# A nanobody against a RelE/ParE family toxin

The target was a type II toxin-antitoxin system RelE/ParE family toxin from Actinomycetes.

Target sequence: MTERARIHRQWRWWSAPKTGRRIAREEFEALPLHGRAALAEAIHRWTKGQALPHEVKALADSGGLFELRVQVGHDPFRAVFFKDTTVHSVCVLAVYMNQQKLPKADKDLAIRRMRQWKGAGR

Starting nanobody, numbered sequentially along the chain: QVQLVESGGGLVQAGGSLRLSCAVSGRTSNIAKLGWFRQAPGKEREFVAGIIVSSGTTYVADSAKGRFTISRDNAKNSVYLQMDSLKPEDTALYYCAASQRYNLLRSFGPSDFDYWGQGTQVTVSS

The two are predicted to dock like this:
Amino acid sequence: MTERARIHRQWRWWSAPKTGRRIAREEFEALPLHGRAALAEAIHRWTKGQALPHEVKALADSGGLFELRVQVGHDPFRAVFFKDTTVHSVCVLAVYMNQQKLPKADKDLAIRRMRQWKGAGR
Amino acid sequence: QVQLVESGGGLVQAGGSLRLSCAVSGRTSNIAKLGWFRQAPGKEREFVAGIIVSSGTTYVADSAKGRFTISRDNAKNSVYLQMDSLKPEDTALYYCAASQRYNLLRSFGPSDFDYWGQGTQVTVSS
């Protein structure tokens, strides 16, 4: 078998442009423990290039956003991110889902945060 | 689904105090923030006080600052609004609200909340 190529990515949290606060990290840390723990494991897998099947999906019509997806019992959670560089992945949103699709308002927020990050040269 | 039931409203003289309670039931483990809102006749629903569940951080509207205190009892799944130094302009229907959305945690507009109680009337006489 071909040796799997080493993948090393760094996970970064979106920061508000004016304050530098890691708002996405605060939102992630506010999640219930079971969702936060499952997402943390999925984030770790992503950074090692070992994401599970169906764990990562492109967010349609977003200009480059992806969802990192976990389920804990009946509770779905998402981390929405983009690939800023080949090394850096930037999380713009962490959510608990009580419906099938990411709400339009959350998608729009994620897109806005991605554009703000790219515009600030971060 | 989350249910919210307010209680503790009533008639009180100006300068008096009331403590509103909100019993929270249903799928309560995934609540990101809780808040109190009020609506006087002919006015729009307005924010009064809120609490972020994970941190316990509270916010109080300028009109109520120094007079109203929000608190939460995790064990009882209840949220409270202690209202002191009541004024006639505090007369309104008071609503408890909950959000399961973990983005924009510091945003306390009516559109930021998913679940609402039926309200409890507070009437402050002069």

All structures and binding effects here came from computation, with none measured.

## CDR3 around Y102

The first design put Y102R/N103D into CDR3 of the starting nanobody, which served as the template. The binder's Y102 had rested against the target's A30, L31, P32 and Y96, while N103 lay against the target's L93 and L109 and hydrogen-bonded to its D106. Predicted binding was much weaker, and the complex could not be modelled reliably. An arginine on a largely nonpolar patch and an aspartate beside the acidic D106 could each have been costly, but the pair did not separate them.

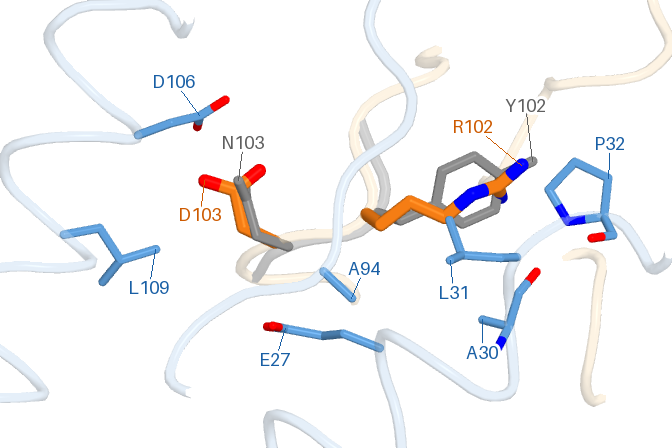
Y102R/N103D overlaid on the template's pose near the target's A30, L31, P32 and D106, with old side chains gray, new ones orange and target residues blue. Each close-up shows one of several predicted models, with close polar atoms joined by dashes; some don't hold up in repeat predictions, and the text doesn't count them.

Y102Q changed only the tyrosine, with its contacts to the target's A30, L31, P32 and Y96. This design was expected to be a much weaker binder, and its placement was uncertain. Glutamine is neutral, so the result suggested that losing the broad aromatic face was damaging even without a new charge.

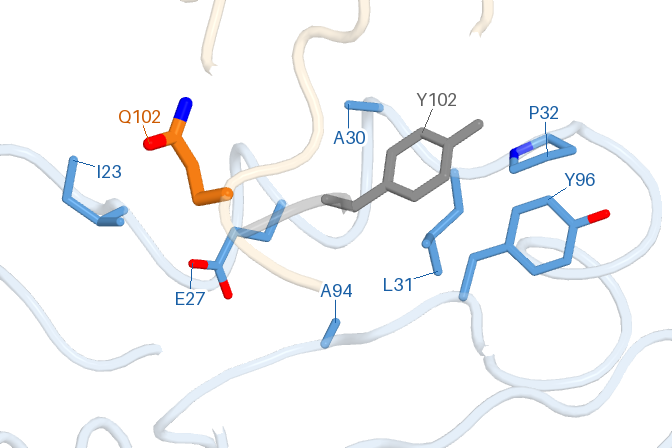
Y102Q with the target's A30, L31, P32 and Y96.

Y102S/L104P replaced the same tyrosine along with the binder's L104, which touched the target's L109 and made a backbone hydrogen bond to its E27. Predicted binding fell sharply, leaving no dependable model. Serine would cover little of the tyrosine's patch, and proline has no backbone NH to offer a carboxylate, so either might have been responsible.

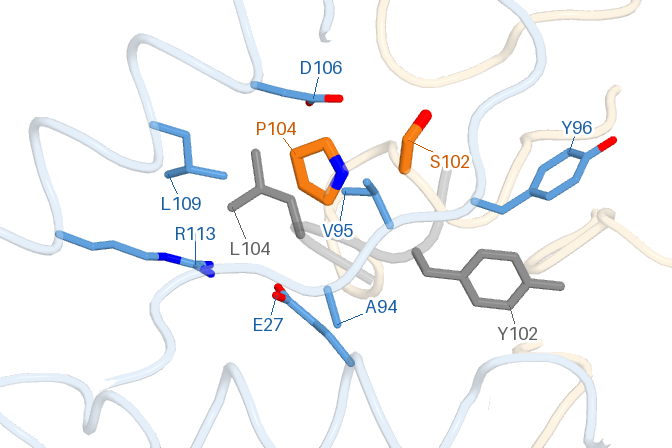
Y102S/L104P overlaid on the template's pose, with the target's E27, Y96 and L109.

In L104Y/Y115D, the leucine between the target's E27 and L109 changed together with the binder's Y115, which only grazed the target's N98. The result was expected to be a far weaker binder, with no clear docking arrangement. A rigid ring may have fitted poorly at 104, or Y115 may have helped support CDR3 itself.

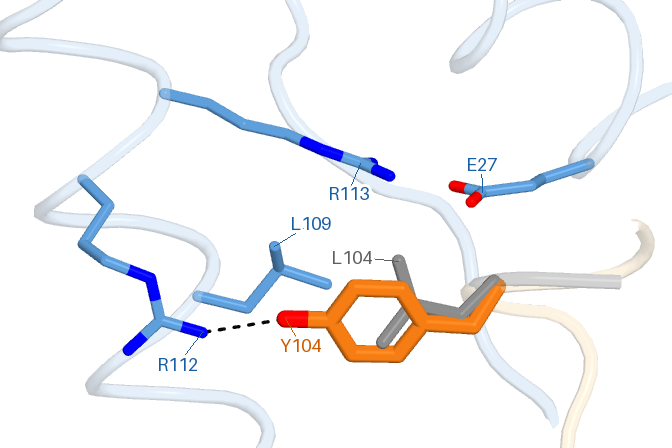
L104Y with the target's E27, L109, R112 and R113.

## CDR2, CDR1 and the flank of CDR3

S54T added a methyl group to the CDR2 serine that sat against the target's A30. Predicted binding was much weaker, and no trustworthy complex emerged. A branched side chain may have been crowded so near the target's helix, though the contacts did not explain so large an effect.

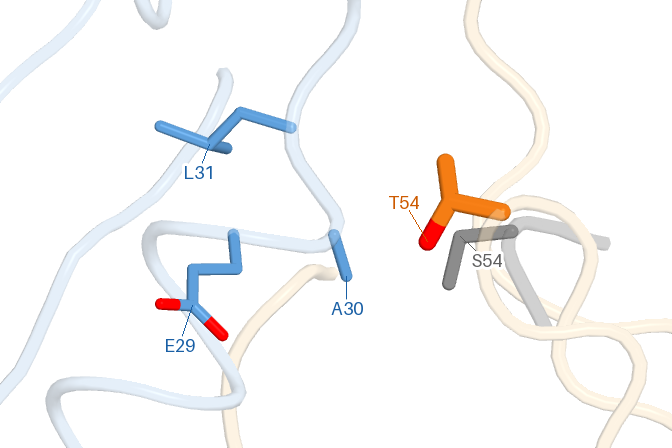
S54T with the target's E29, A30 and L31.

N103D/L104H altered the asparagine bonded to the target's D106 and the leucine lying against its L109. This design was expected to be a weaker binder, and its position on the target was unresolved. Aspartate cannot donate a hydrogen bond as the asparagine amide can, and would probably repel D106, although the histidine may also have contributed.

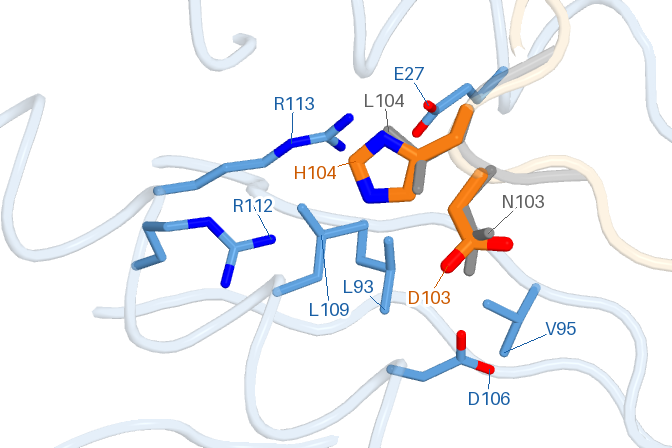
N103D/L104H overlaid on the template's pose, with the target's E27, L93, D106 and L109.

N103D/L104M revisited those two residues, and their contacts with the target's E27, L93, D106 and L109. Predicted binding was far weaker, again without a reliable model. Methionine is a fairly mild substitute for leucine, so suspicion fell on the aspartate, though N103D was never tested alone.

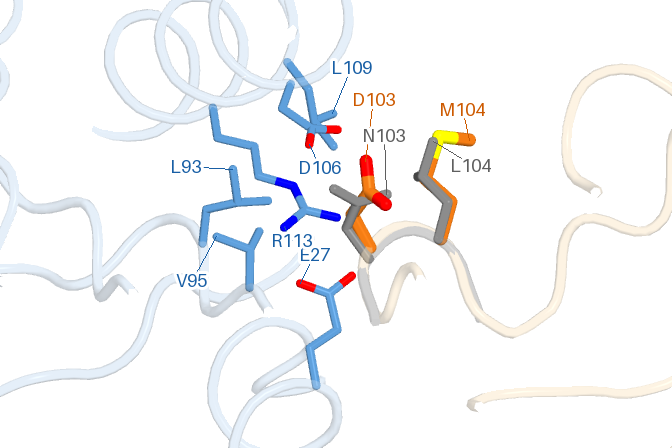
N103D/L104M overlaid on the template's pose, with the target's E27, V95, D106 and L109.

In CDR1, N30R replaced an asparagine that hydrogen-bonded to the target's D75 and Y96 and also leaned on that tyrosine. It was expected to be a much weaker binder, and could not be placed with any certainty. Arginine might have paired with D75, but its long, charged side chain was perhaps hard to accommodate beside the aromatic ring.

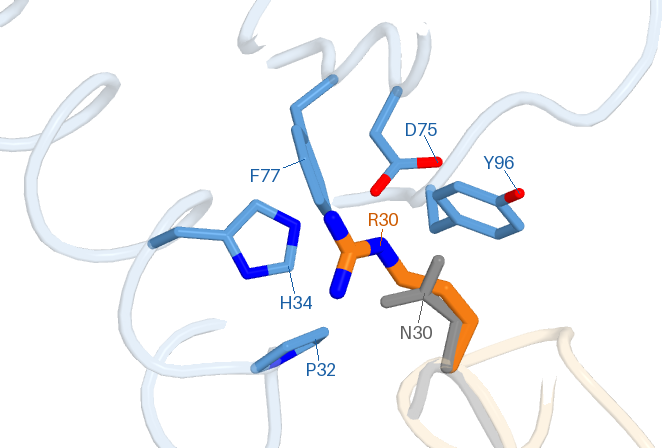
N30R overlaid on the template's pose, with the target's P32, D75, F77 and Y96.

L105F/R106M moved further along CDR3. The binder's L105 lay against the target's E27, and R106 formed a salt bridge with the target's E26 while sitting near the like charge of its R21. Predicted binding dropped steeply, and the binding mode was undefined. The bulkier ring, the loss of a polar partner for E26, or both could have been the cause.

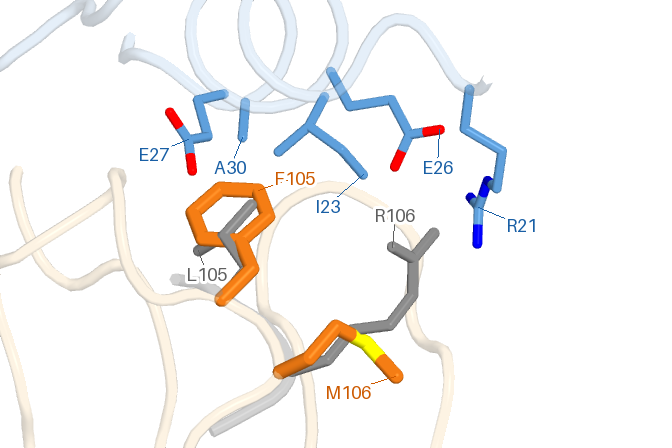
L105F/R106M overlaid on the template's pose, with the target's R21, I23, E26 and E27.

N30L returned to the CDR1 asparagine and its hydrogen bonds with the target's D75 and Y96. Predicted binding was stronger, and this design became the template. The leucine gave up those bonds and nestled against the target's P32, D75 and Y96. Exposed hydrogen bonds often gain little over bonds to water, so covering the proline and tyrosine rings with a compact nonpolar group was probably worth more. Taken with N30R, this suggested that fit mattered more here than complementing the charge of D75.

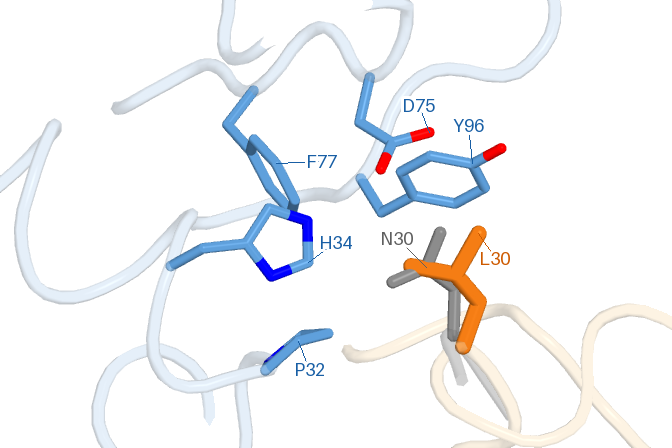
N30L with the target's P32, D75, F77 and Y96.

## The middle of CDR3 and the edge of CDR1

Y102R was then made alone in the N30L template, removing the ring that met the target's A30, L31, P32 and Y96. The design was expected to be a far weaker binder and gave no credible complex. Arginine therefore did not need the accompanying aspartate of the first design to do harm. Like glutamine, it was probably too polar and flexible to replace the ring on this patch.

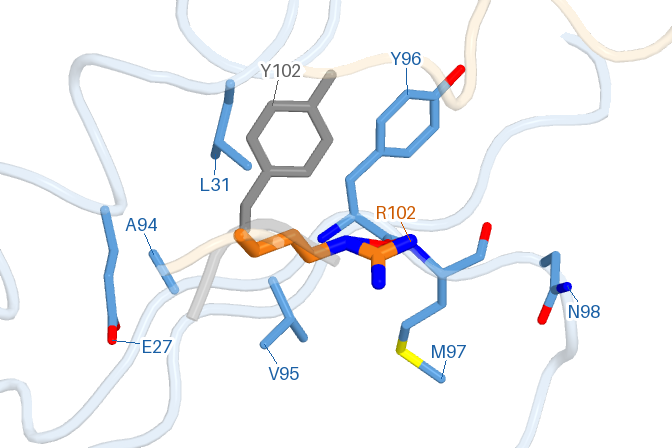
Y102R with the target's E27, L31, A94 and Y96.

N103P replaced the asparagine that touched the target's L93 and L109 and hydrogen-bonded to its D106. Predicted binding was much stronger, and the mutation joined N30L in the template. Proline lost the hydrogen bond but settled against the target's L93 and V95. Its small nonpolar ring probably suited those strand residues, and its restricted backbone may have held CDR3 in a shape ready to bind.

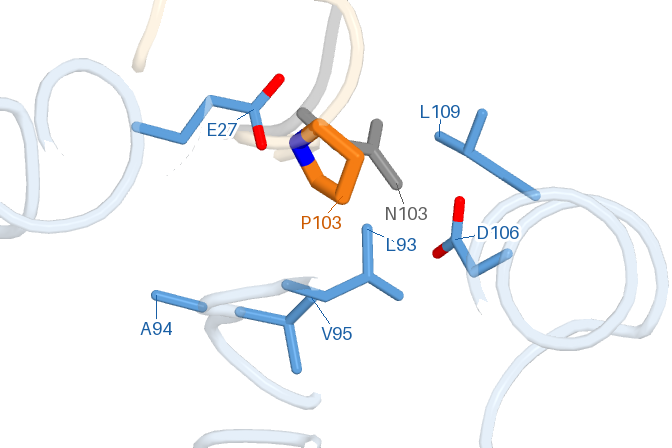
N103P with the target's L93, V95, D106 and L109.

R27A truncated a CDR1 arginine that, in this template, formed a salt bridge with the target's D75. Predicted binding became far weaker, and the nanobody had no well-defined place on the target. The ion pair probably anchored this end of the interface, perhaps especially once position 30 no longer offered D75 a hydrogen bond.

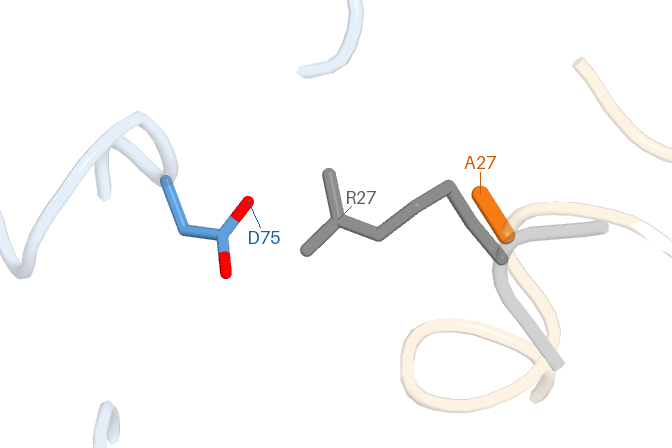
R27A overlaid on the template's pose, with the target's D75.

S29Y enlarged a nearby serine that had only brushed the target's P32. Predicted binding was essentially unchanged, and the template kept its serine. The tyrosine reached the target's H34 and hydrogen-bonded to its D75. These peripheral contacts may have only repaid the cost of ordering a large side chain and displacing water.

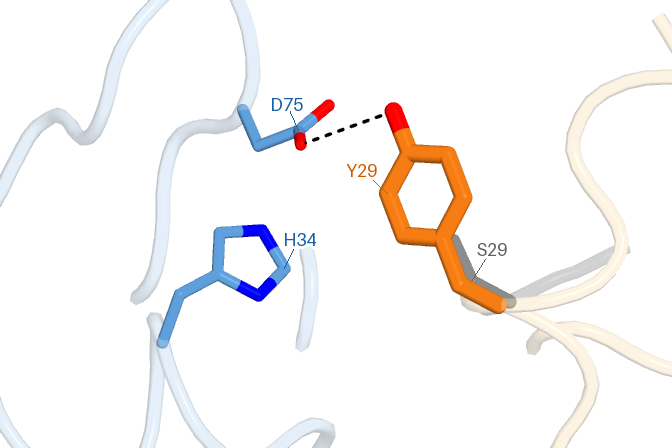
S29Y with the target's H34 and D75.

## CDR3 along the target's helices, and the rim

L104R/R106Y changed two CDR3 residues. L104 had touched the target's L109 and bonded through its backbone to the target's E27, while R106 paired with the target's E26 but also pressed against its positively charged R21. The design was expected to be a stronger binder, and both mutations entered the template.

R104 kept the backbone bond and the L109 contact, presumably using the aliphatic part of its side chain. Y106 lay against the target's I23 and E26 and hydrogen-bonded to E26, and the binder's L105 regained a contact with E27 that had lapsed. Tyrosine plausibly relieved the repulsion from R21 while still giving E26 a polar partner, which methionine could not have done. Neither mutation was made alone, however, so the gain belonged to the pair.

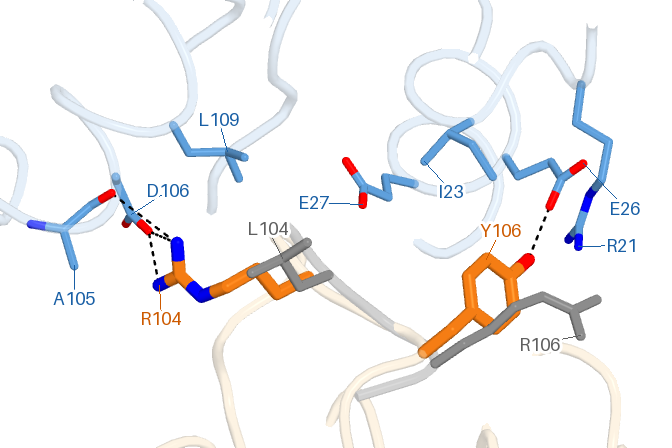
L104R/R106Y with the target's R21, I23, E26, E27 and L109.

P103L exchanged the proline, which by now touched the target's L93, V95 and D106, for a larger nonpolar residue. Predicted binding was much weaker. Leucine met the same target residues, but the binder's L105 lost its contact with the target's E27. Hydrophobicity alone was apparently not enough, and proline's compactness or its hold on the loop backbone seemed the likelier source of its advantage.

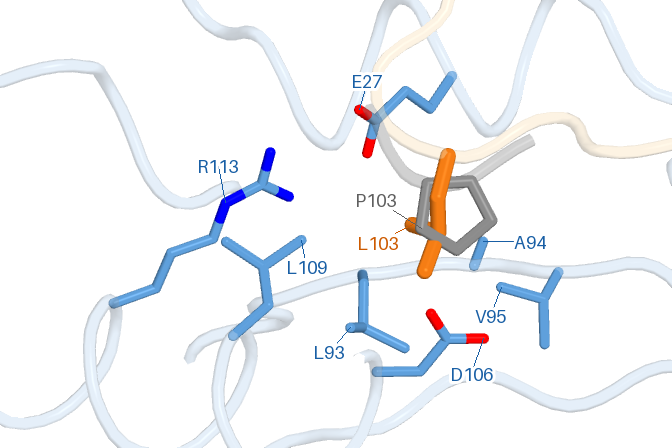
P103L with the target's E27, L93, V95 and D106.

S29Y/S54N combined mutations at the CDR1 serine that skimmed the target's P32 and the CDR2 serine against its A30. This design was expected to bind about as well as the template, and was not carried forward. Y29 again touched the target's H34 and bonded to D75, and N54 kept the A30 contact, while the binder's L30 lost touch with D75. The tyrosine may thus have partly traded one contact for another. Since asparagine was tolerated at 54, the earlier threonine result might have reflected branching more than size, though the templates differed.

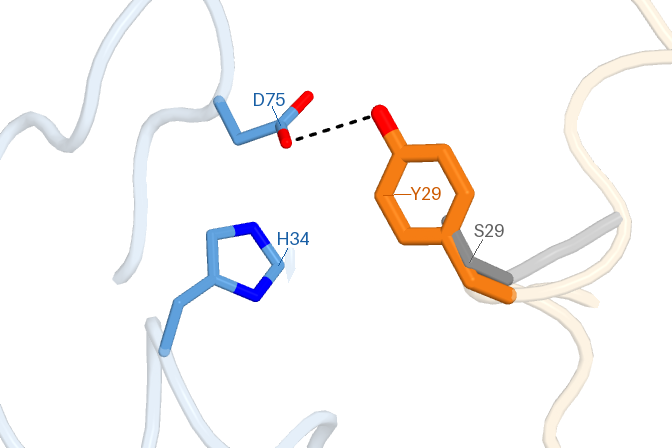
S29Y with the target's H34 and D75.

P103N/Y106G restored the original asparagine in place of the proline against the target's L93, V95 and D106, and removed the tyrosine side chain that met its I23 and E26. Predicted binding weakened greatly. N103 recovered the hydrogen bond to D106 and touched the target's E27 and L93, but G106 made no lasting contact and the binder's L105 came away from E27. Both mutations probably loosened the loop, in addition to uncovering nonpolar surface, and the recovered bond did not compensate.

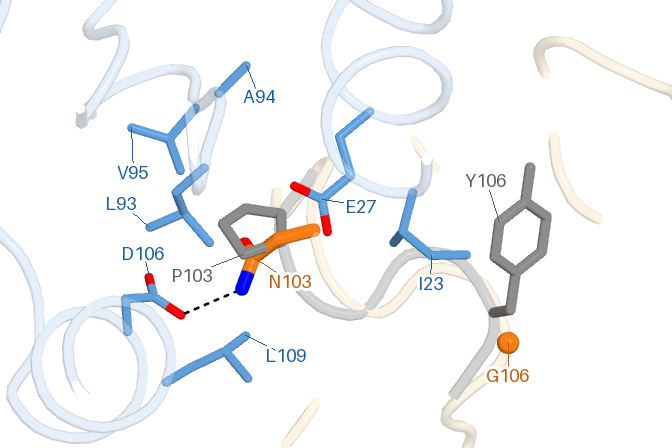
P103N/Y106G with the target's I23, E27, L93 and D106.

## The assembled interface

The best design carried N30L/N103P/L104R/R106Y. It was expected to be a much stronger binder than the starting nanobody, and its interface was modelled with confidence.

Final sequence: QVQLVESGGGLVQAGGSLRLSCAVSGRTSLIAKLGWFRQAPGKEREFVAGIIVSSGTTYVADSAKGRFTISRDNAKNSVYLQMDSLKPEDTALYYCAASQRYPRLYSFGPSDFDYWGQGTQVTVSS

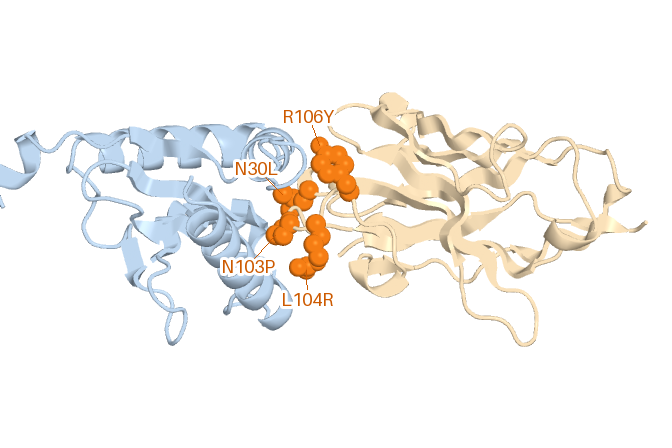
The whole final complex, with the target pale blue, the binder pale orange and side chains that differ from the start shown as orange spheres.

The predictions favored a CDR3 with tyrosine at 102 over the target's A30, L31, P32 and Y96, followed by proline at 103 against its L93 and V95. Binder position 104 bonded to the target's E27 through its backbone and reached L109 with either leucine or arginine. Arginine there was favored together with tyrosine at 106, which offered the target's I23 a ring and its E26 a hydrogen bond without placing a positive charge near R21. The binder's L105 stayed against the target's E27, and Q100, never varied, met the target's Y96 and N98.

In CDR1, the predictions favored arginine at 27 to pair with the target's D75, and a compact hydrophobic residue at 30 beside its Y96. Serine or asparagine served at CDR2 position 54, and extra contacts from position 29 brought no predicted benefit. They argued against glutamine or arginine at 102, leucine at 103, arginine at 30, threonine at 54 and removing the charge at 27. Less certainly, because these came only in pairs, they also disfavored aspartate at 103, proline or an aromatic ring at 104, and glycine at 106.